Fitting a nanobody to an ArnR1-like winged helix-turn-helix protein

How can a binder cover a surface where greasy side chains sit among charged ones and exposed backbone groups? Burying the former is rewarding, but the latter need new partners when they lose their water. The target here is an ArnR1-like winged helix-turn-helix domain-containing protein from Aeropyrum, and the binder is a nanobody. All structures and changes in binding come from calculation, not experiment.

Target sequence: MEGLIYAVLKAIGENGVLTPGDAVRLVSAPRYRVLAAFQVLEELGLAETIYSRGSHKVFALTSLGRKVLLAVENGLTIRGLLEEGVERASPTLSEASSADQVISSGT

Starting nanobody: QVQLQESGGGLVQPGGSLRLSCAASGSEDIYVFMGWYRQAPGKQRELVAAIAEDGRIVYADSVKGRFTISRDNAKNTVYLQMNSLKPEDTAVYYCTALAFDDFSRYWGQGTQVTVSS

Here is the predicted structure of the unmutated complex.
């Protein structure tokens, strides 16, 4: 599964605009798994629907999706990027834990 | 079967202009997207521009402000006006189209664009 998300992300980036039908031909995976990968990428803000007609959609990478693809191609990992984001967003959780220890020891 | 025929490529000096055309033949269907990709020697093929049947346009960042895509739905033809050409625009340019009914993708055989002094 990990390889499928990257494979679909890369396929969209290399082709600029892509349909799920295009991606099924480019990626060796069942159609339902390819469709799930597009849904995950869209929910994460890495890809977006730029045209739709009924159930047929055309996707492109977002600005964030292009940045993530470049980062992974340069040796970073999606997990590492997510961990960095969480650390930046939650600096006070570490400080709160330290404060609790200080409070507990001050009898 | 759908066939895409590109024309209008050639040799041009830096700062010059070219207009590419691509006509779809063998079908009366409208295409939901038509567009242009290019591939330079030693590089991956990249999107240049695409235009949907409803007029939505996508450009690569490298060509915004210099290239203009348009289409004539009655003729199933897409055009790429390329202005302010640079040596880095040198590539084979491929036309592509998505079929209306099933979004099947078709490709042209390519036309060479060379920007050199």
């Amino acid at each position: 599964m990990e390889g499928l998300i990257y494979a679909v992300l890369k396929a969209i980036g290399e082709n600029g605009v892509l349909t799920p039908g295009d991606a099924v031909r480019l990626v060796s995976a069942p159609r339902y798994r390819v469709l799930a990968a597009f849904q995950v990428l869209e929910e994460l803000g890495l890809a977006e629907t730029i045209y739709s007609r009924g159930s047929h959609k055309v996707f492109a990478l977002t600005s964030l999706g292009r940045k993530v693809l470049l980062a992974v191609e340069n040796g970073l990992t999606i997990r590492g990027l997510l961990e960095e984001g969480v650390e930046r967003a939650s600096p006070t959780l570490s400080e709160a834990s330290s404060a609790d220890q200080v409070i507990s020891s001050g009898t | 079967q759908v066939q895409l025929q590109e024309s209008g490529g050639g040799l041009v000096q830096p700062g010059g202009s070219l207009r590419l055309s691509c006509a779809a033949s063998g079908s009366e269907d409208i295409y939901v997207f038509m567009g242009w990709y290019r591939q330079a020697p030693g590089k991956q093929r990249e999107l240049v521009a695409a235009i949907a049947e409803d007029g939505r346009i996508v450009y690569a960042d490298s060509v915004k402000g210099r290239f203009t895509i348009s289409r004539d739905n009655a003729k199933n033809t897409v055009y790429l006006q390329m202005n302010s050409l640079k040596p880095e625009d040198t590539a084979v340019y491929y036309c592509t189209a998505l079929a209306f009914d099933d979004f099947s993708r078709y490709w042209g055989q390519g036309t060479q664009v060379t920007v050199s002094s």

Numbering runs sequentially along each chain, without an antibody numbering scheme. Every edit is to the binder, and each variant is compared with the reference, the best design so far.

What happens with F100E and D101E in CDR3? The variant is predicted to bind far more weakly. Binder Phe100 lay against target Arg53 and hydrogen-bonded to it through its own backbone, while Asp101 only grazed the target. Glutamate might seem a natural partner for arginine, but no reliable pose emerges to explain the loss, and the reference stays.

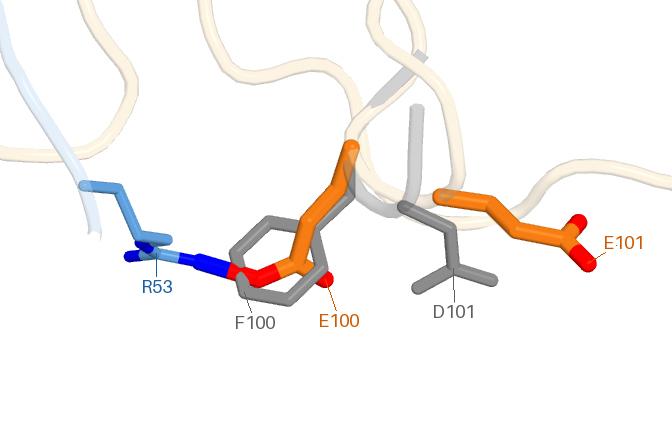
F100E and D101E near target Arg53, with old side chains gray, new ones orange and target residues blue. These views use one predicted model apiece and draw its polar contacts as dashes; the text follows the consensus of the predictions, so the two can differ.

How do F100I, F103N and R105P fare? Computed binding drops sharply, and the pose becomes uncertain. Binder Phe103 covered target Thr19, Tyr51, Arg53 and the stretch from His56 to Val58, while Arg105 paired with target Asp22. Asparagine offers less nonpolar surface and proline constrains the backbone, but their effects cannot be separated from that of Ile100.

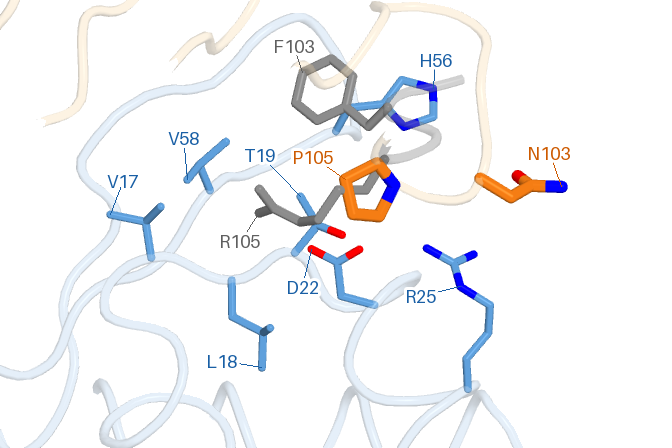
F103N and R105P overlaid on the reference pose, near target Thr19, Asp22, His56 and Val58.

What about F33R, R56K and F100Y, one in each CDR? The calculation strongly disfavors them and settles on no dependable pose. Binder Phe33 rested on target Ile50, Tyr51 and Val58, and Arg56 bonded to the Ile50 backbone. Burying a charge at position 33 is a plausible cost, though it is not tested alone.

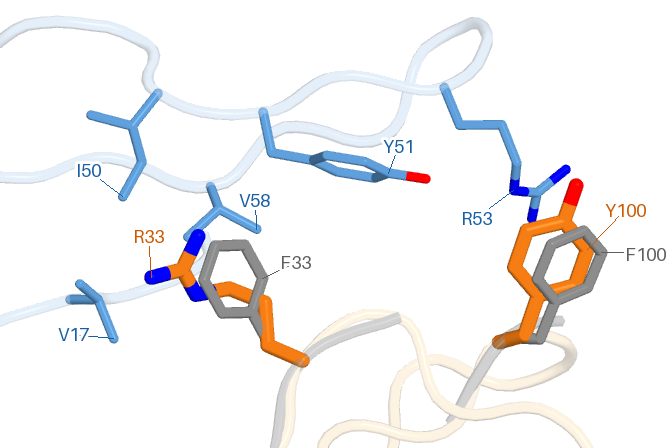
F33R and F100Y overlaid on the reference pose, near target Ile50, Tyr51, Arg53 and Val58.

What follows from V32L, R56F and L98M? The modelled interface deteriorates badly. Binder Val32 touched target Tyr51, and Leu98 touched Thr19. Phenylalanine cannot donate a side-chain hydrogen bond as Arg56 can, and leucine may crowd position 32, but without a trustworthy pose both ideas are conjecture.

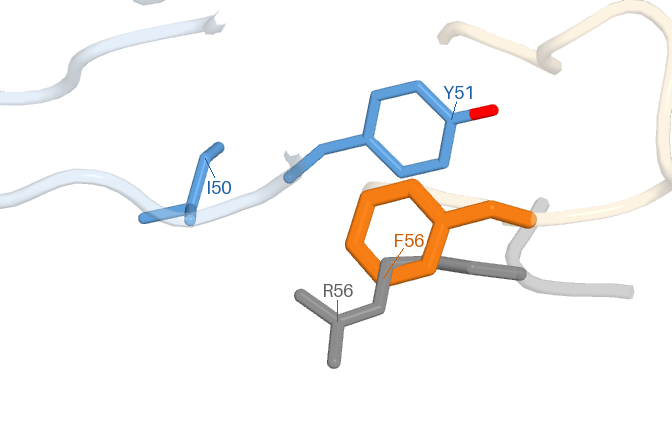
R56F beside target Ile50 and Tyr51.

How does the combination F33L, A52S and S104Q compare? It is predicted to bind more tightly and becomes the reference. In CDR1, Leu33 meets target Val17 in place of the phenylalanine's partners. In CDR2, Ser52 stays against target Tyr51, while Gln104 in CDR3, like the serine before it, makes no lasting contact.

Elsewhere, binder Glu53 gains a salt bridge to target Arg53, binder Val58 reaches Ile50, and Phe100 meets His56. Binder Tyr37 loses its bond to the Val17 backbone, and Asp54 and Leu98 loosen their contacts. The smaller leucine may let the nanobody reseat itself, but the credit belongs to the set.

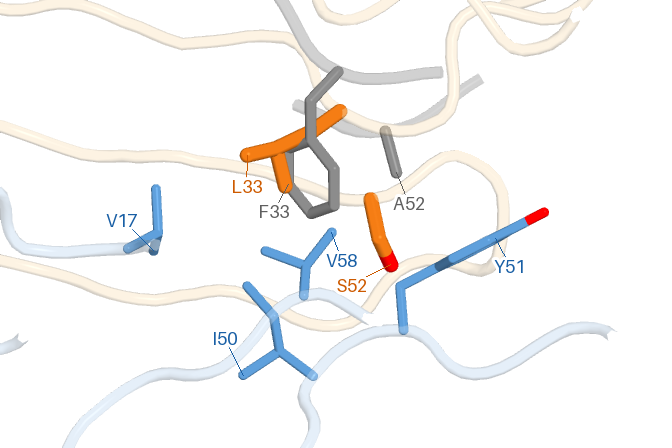
F33L and A52S with target Val17, Ile50, Tyr51 and Val58.

What does F100E do alone on this background? Computed binding is about the same, so the reference stands. Glu100 trades packing and a backbone hydrogen bond with target His56 for a salt bridge to Arg53, apparently an even exchange. Glutamate is thus tolerable here, at least in this setting.

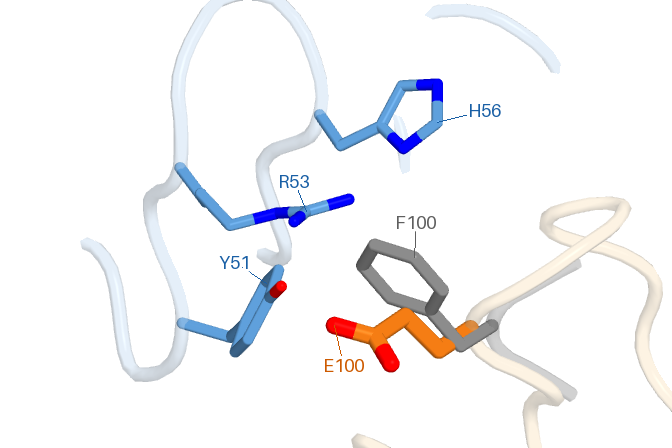
F100E with target Tyr51, Arg53 and His56.

What is the effect of S52D, V58T and F100L? They are predicted to diminish binding greatly, leaving no credible pose. Binder Ser52, Val58 and Phe100 lay against target Tyr51, Ile50 and His56, respectively. A charge beside the tyrosine or a hydroxyl beside the isoleucine could be costly to bury, but neither is isolated.

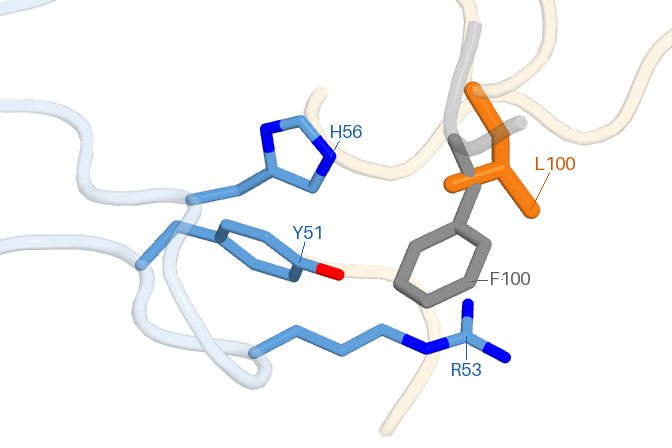
F100L with target Tyr51, Arg53 and His56.

What about R56K by itself? The calculation sees little difference, and arginine stays. Lys56 still lies on target Ile50 but gives up the salt bridge to Glu48 and the bond to the Thr49 backbone. Those polar links seem to add little, perhaps because water competes for them.

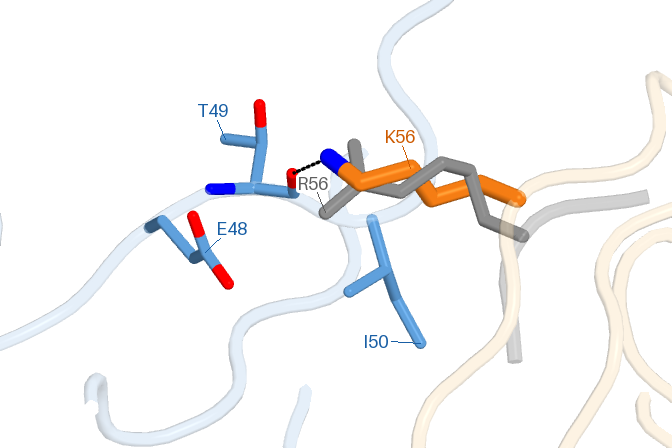
R56K beside target Glu48, Thr49 and Ile50.

How do R56Y, L98T and F103S turn out? Computed binding falls steeply, with no well-defined pose. Binder Arg56 held the contacts just described, Leu98 only brushed the target, and Phe103 covered target Thr19 and His56. Serine would leave that patch largely bare, which is one possible cause.

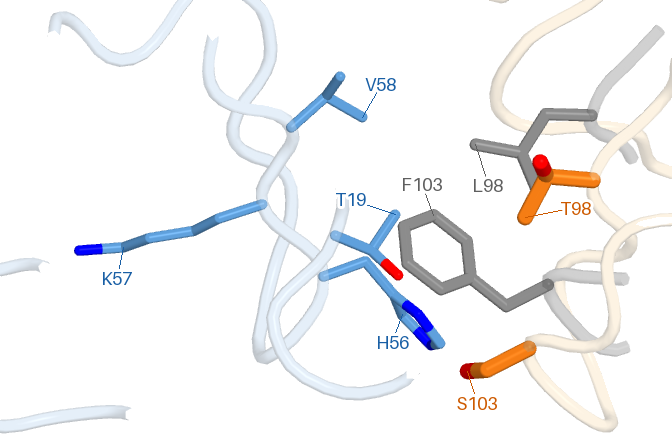
F103S and L98T with target Thr19, His56, Lys57 and Val58.

What do the conservative edits V32I and R105K bring? The variant is predicted to bind more weakly and is set aside. Ile32 keeps target Tyr51 and adds His56, while Lys105 loses the salt bridge to Asp22 and only skims Asn15 and Val17. The added contact might reflect crowding, but either edit could be responsible.

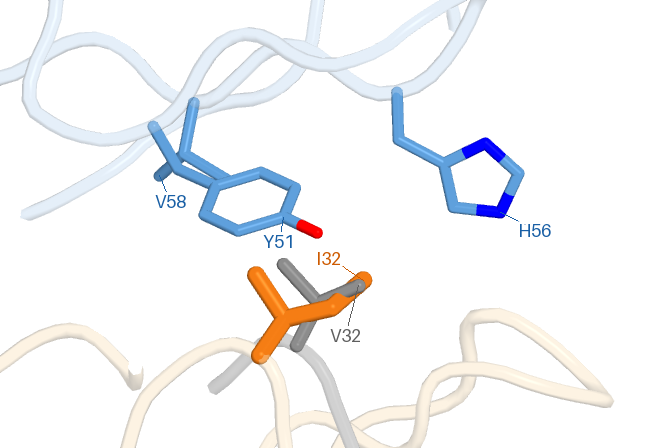
V32I with target Tyr51, His56 and Val58.

And V32W alone? The modelled interface deteriorates severely, and no convincing pose remains. Binder Val32 sat against target Tyr51, where a bulky indole probably has no room. That reading also fits the variants carrying leucine or isoleucine here.

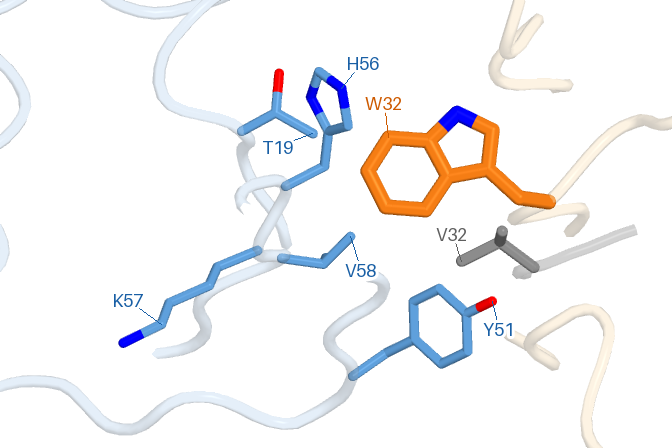
V32W with target Thr19, Tyr51, His56 and Val58.

What comes of Y31L and R105M? The pair is favored by the calculation and becomes the reference. Position 31, in CDR1, has no persistent contact before or after. Met105 gives up the salt bridge to target Asp22 and only grazes Val17, so that ion pair is dispensable here.

Meanwhile, binder Tyr37 regains its bond to the Val17 backbone, framework Asp61 bonds to target Ser63, and Phe103 reaches Lys57. The benefit may be indirect, since the edited residues' own contacts do not explain it.

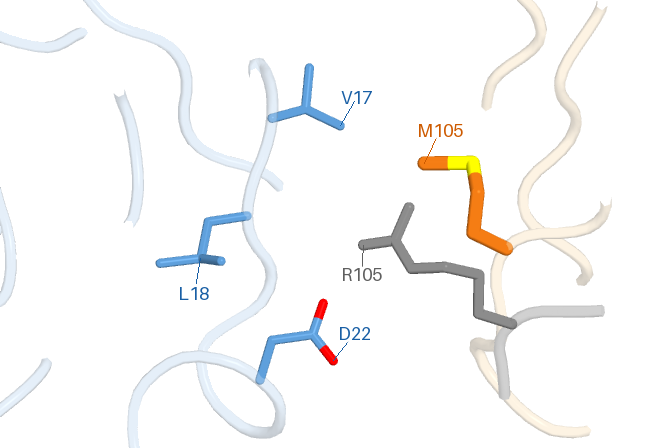
R105M beside target Val17, Leu18 and Asp22.

How does F100W compare? It is predicted to boost binding and is carried forward. Phe100 lay only on target His56, whereas Trp100 spreads across Tyr51, Arg53 and His56 and bonds to His56 through its backbone. A broad indole suits aromatic rings and arginine's flat charged group. This apparently outweighs the loss of hydrogen bonds from binder Tyr37 and Ser52 to the target backbone.

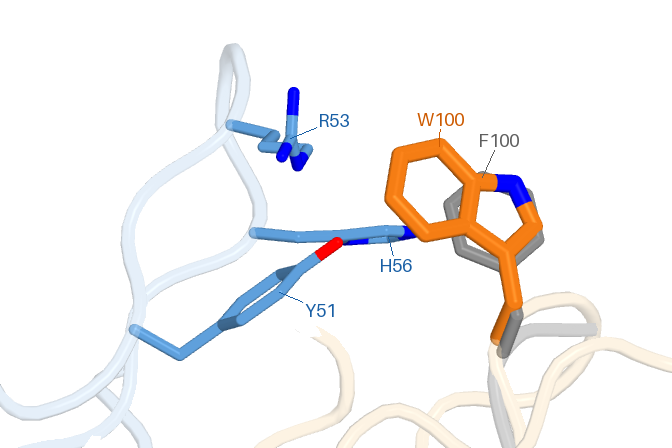
F100W with target Tyr51, Arg53 and His56.

What happens with E53I, L98I and W100E? Computed binding hardly moves, and the reference is kept. Binder Ile53 still touches target Tyr51 but loses the hydrogen bond to it and the salt bridge to Arg53. Glu100 makes only glancing contact where tryptophan lay. In possible compensation, Ile98 settles on target Val58, binder Val58 reaches Ala60, and the Tyr37 and Ser52 bonds return.

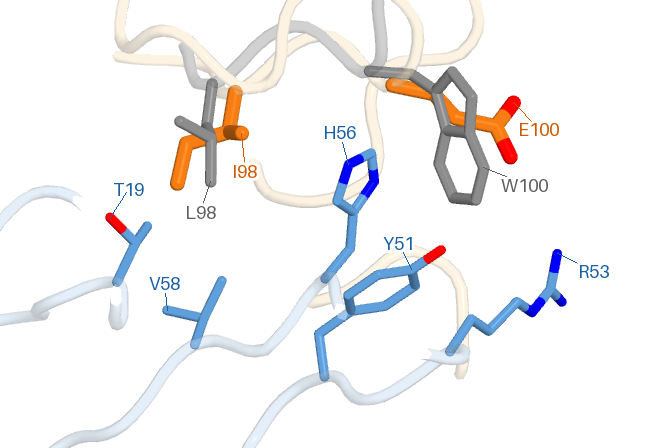
W100E and L98I with target Thr19, Tyr51, Arg53, His56 and Val58.

What does F103L do? The variant is predicted to bind much more weakly, with no reliable pose. Binder Phe103 packed against target Thr19, His56 and Lys57. Since leucine is also nonpolar, the ring's size and flat shape probably matter, in keeping with the variants carrying asparagine or serine here.

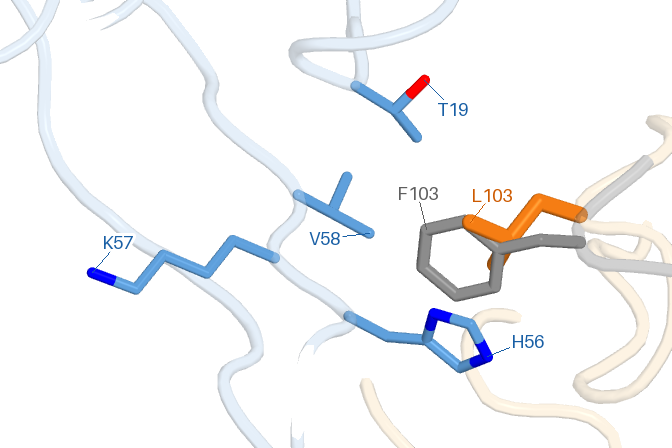
F103L with target Thr19, His56, Lys57 and Val58.

What about E28D in CDR1 with D101E in CDR3? The modelled interface is essentially unchanged, so neither is adopted. Both edits preserve charge, and neither position holds a steady contact before or after.

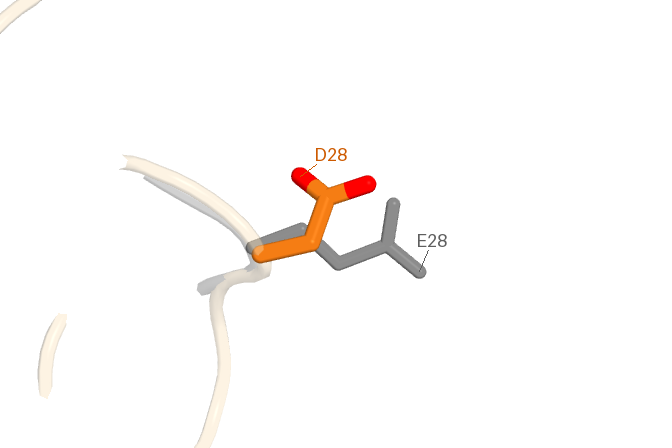
E28D, with no target residue close enough to be drawn.

The best design overall carries Y31L, F33L, A52S, F100W, S104Q and R105M. It has a confident modelled interface and is predicted to bind far more tightly than the starting nanobody.

Final sequence: QVQLQESGGGLVQPGGSLRLSCAASGSEDILVLMGWYRQAPGKQRELVAAISEDGRIVYADSVKGRFTISRDNAKNTVYLQMNSLKPEDTAVYYCTALAWDDFQMYWGQGTQVTVSS

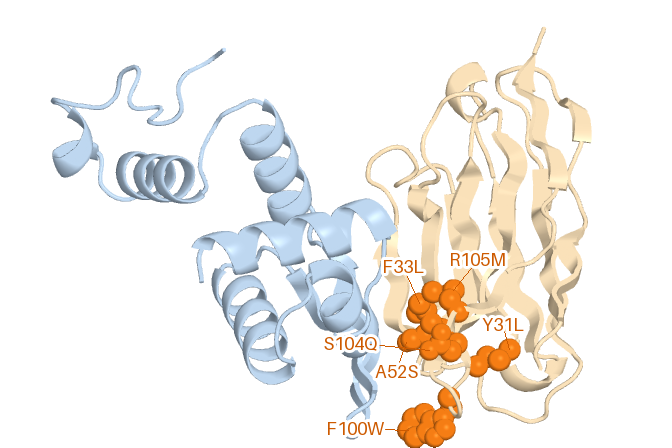
The final complex, with the target pale blue, the binder pale orange and side chains that differ from the start as orange spheres.

For this target, the predictions favor covering the strand residues from Ile50 to Lys57, together with Thr19, with well-fitted rings. The clearest preferences are for binder Phe103 over Thr19, His56 and Lys57, and compact Val32 against Tyr51. Trp100 across Tyr51, Arg53 and His56 is favored over phenylalanine, although glutamate is tolerated there in some settings. Leu33, Ser52 and Met105 are supported only as members of combinations.

Polar groups complete the modelled site, with binder Glu53 meeting target Tyr51 and Arg53, Tyr37 meeting the Asn15 backbone, and Asp61 meeting Ser63 and Arg66. Position 56 accepts arginine or lysine along target Ile50. The predictions argue against enlarging Val32, replacing the Phe103 ring, or assuming that a salt bridge by itself will tighten binding.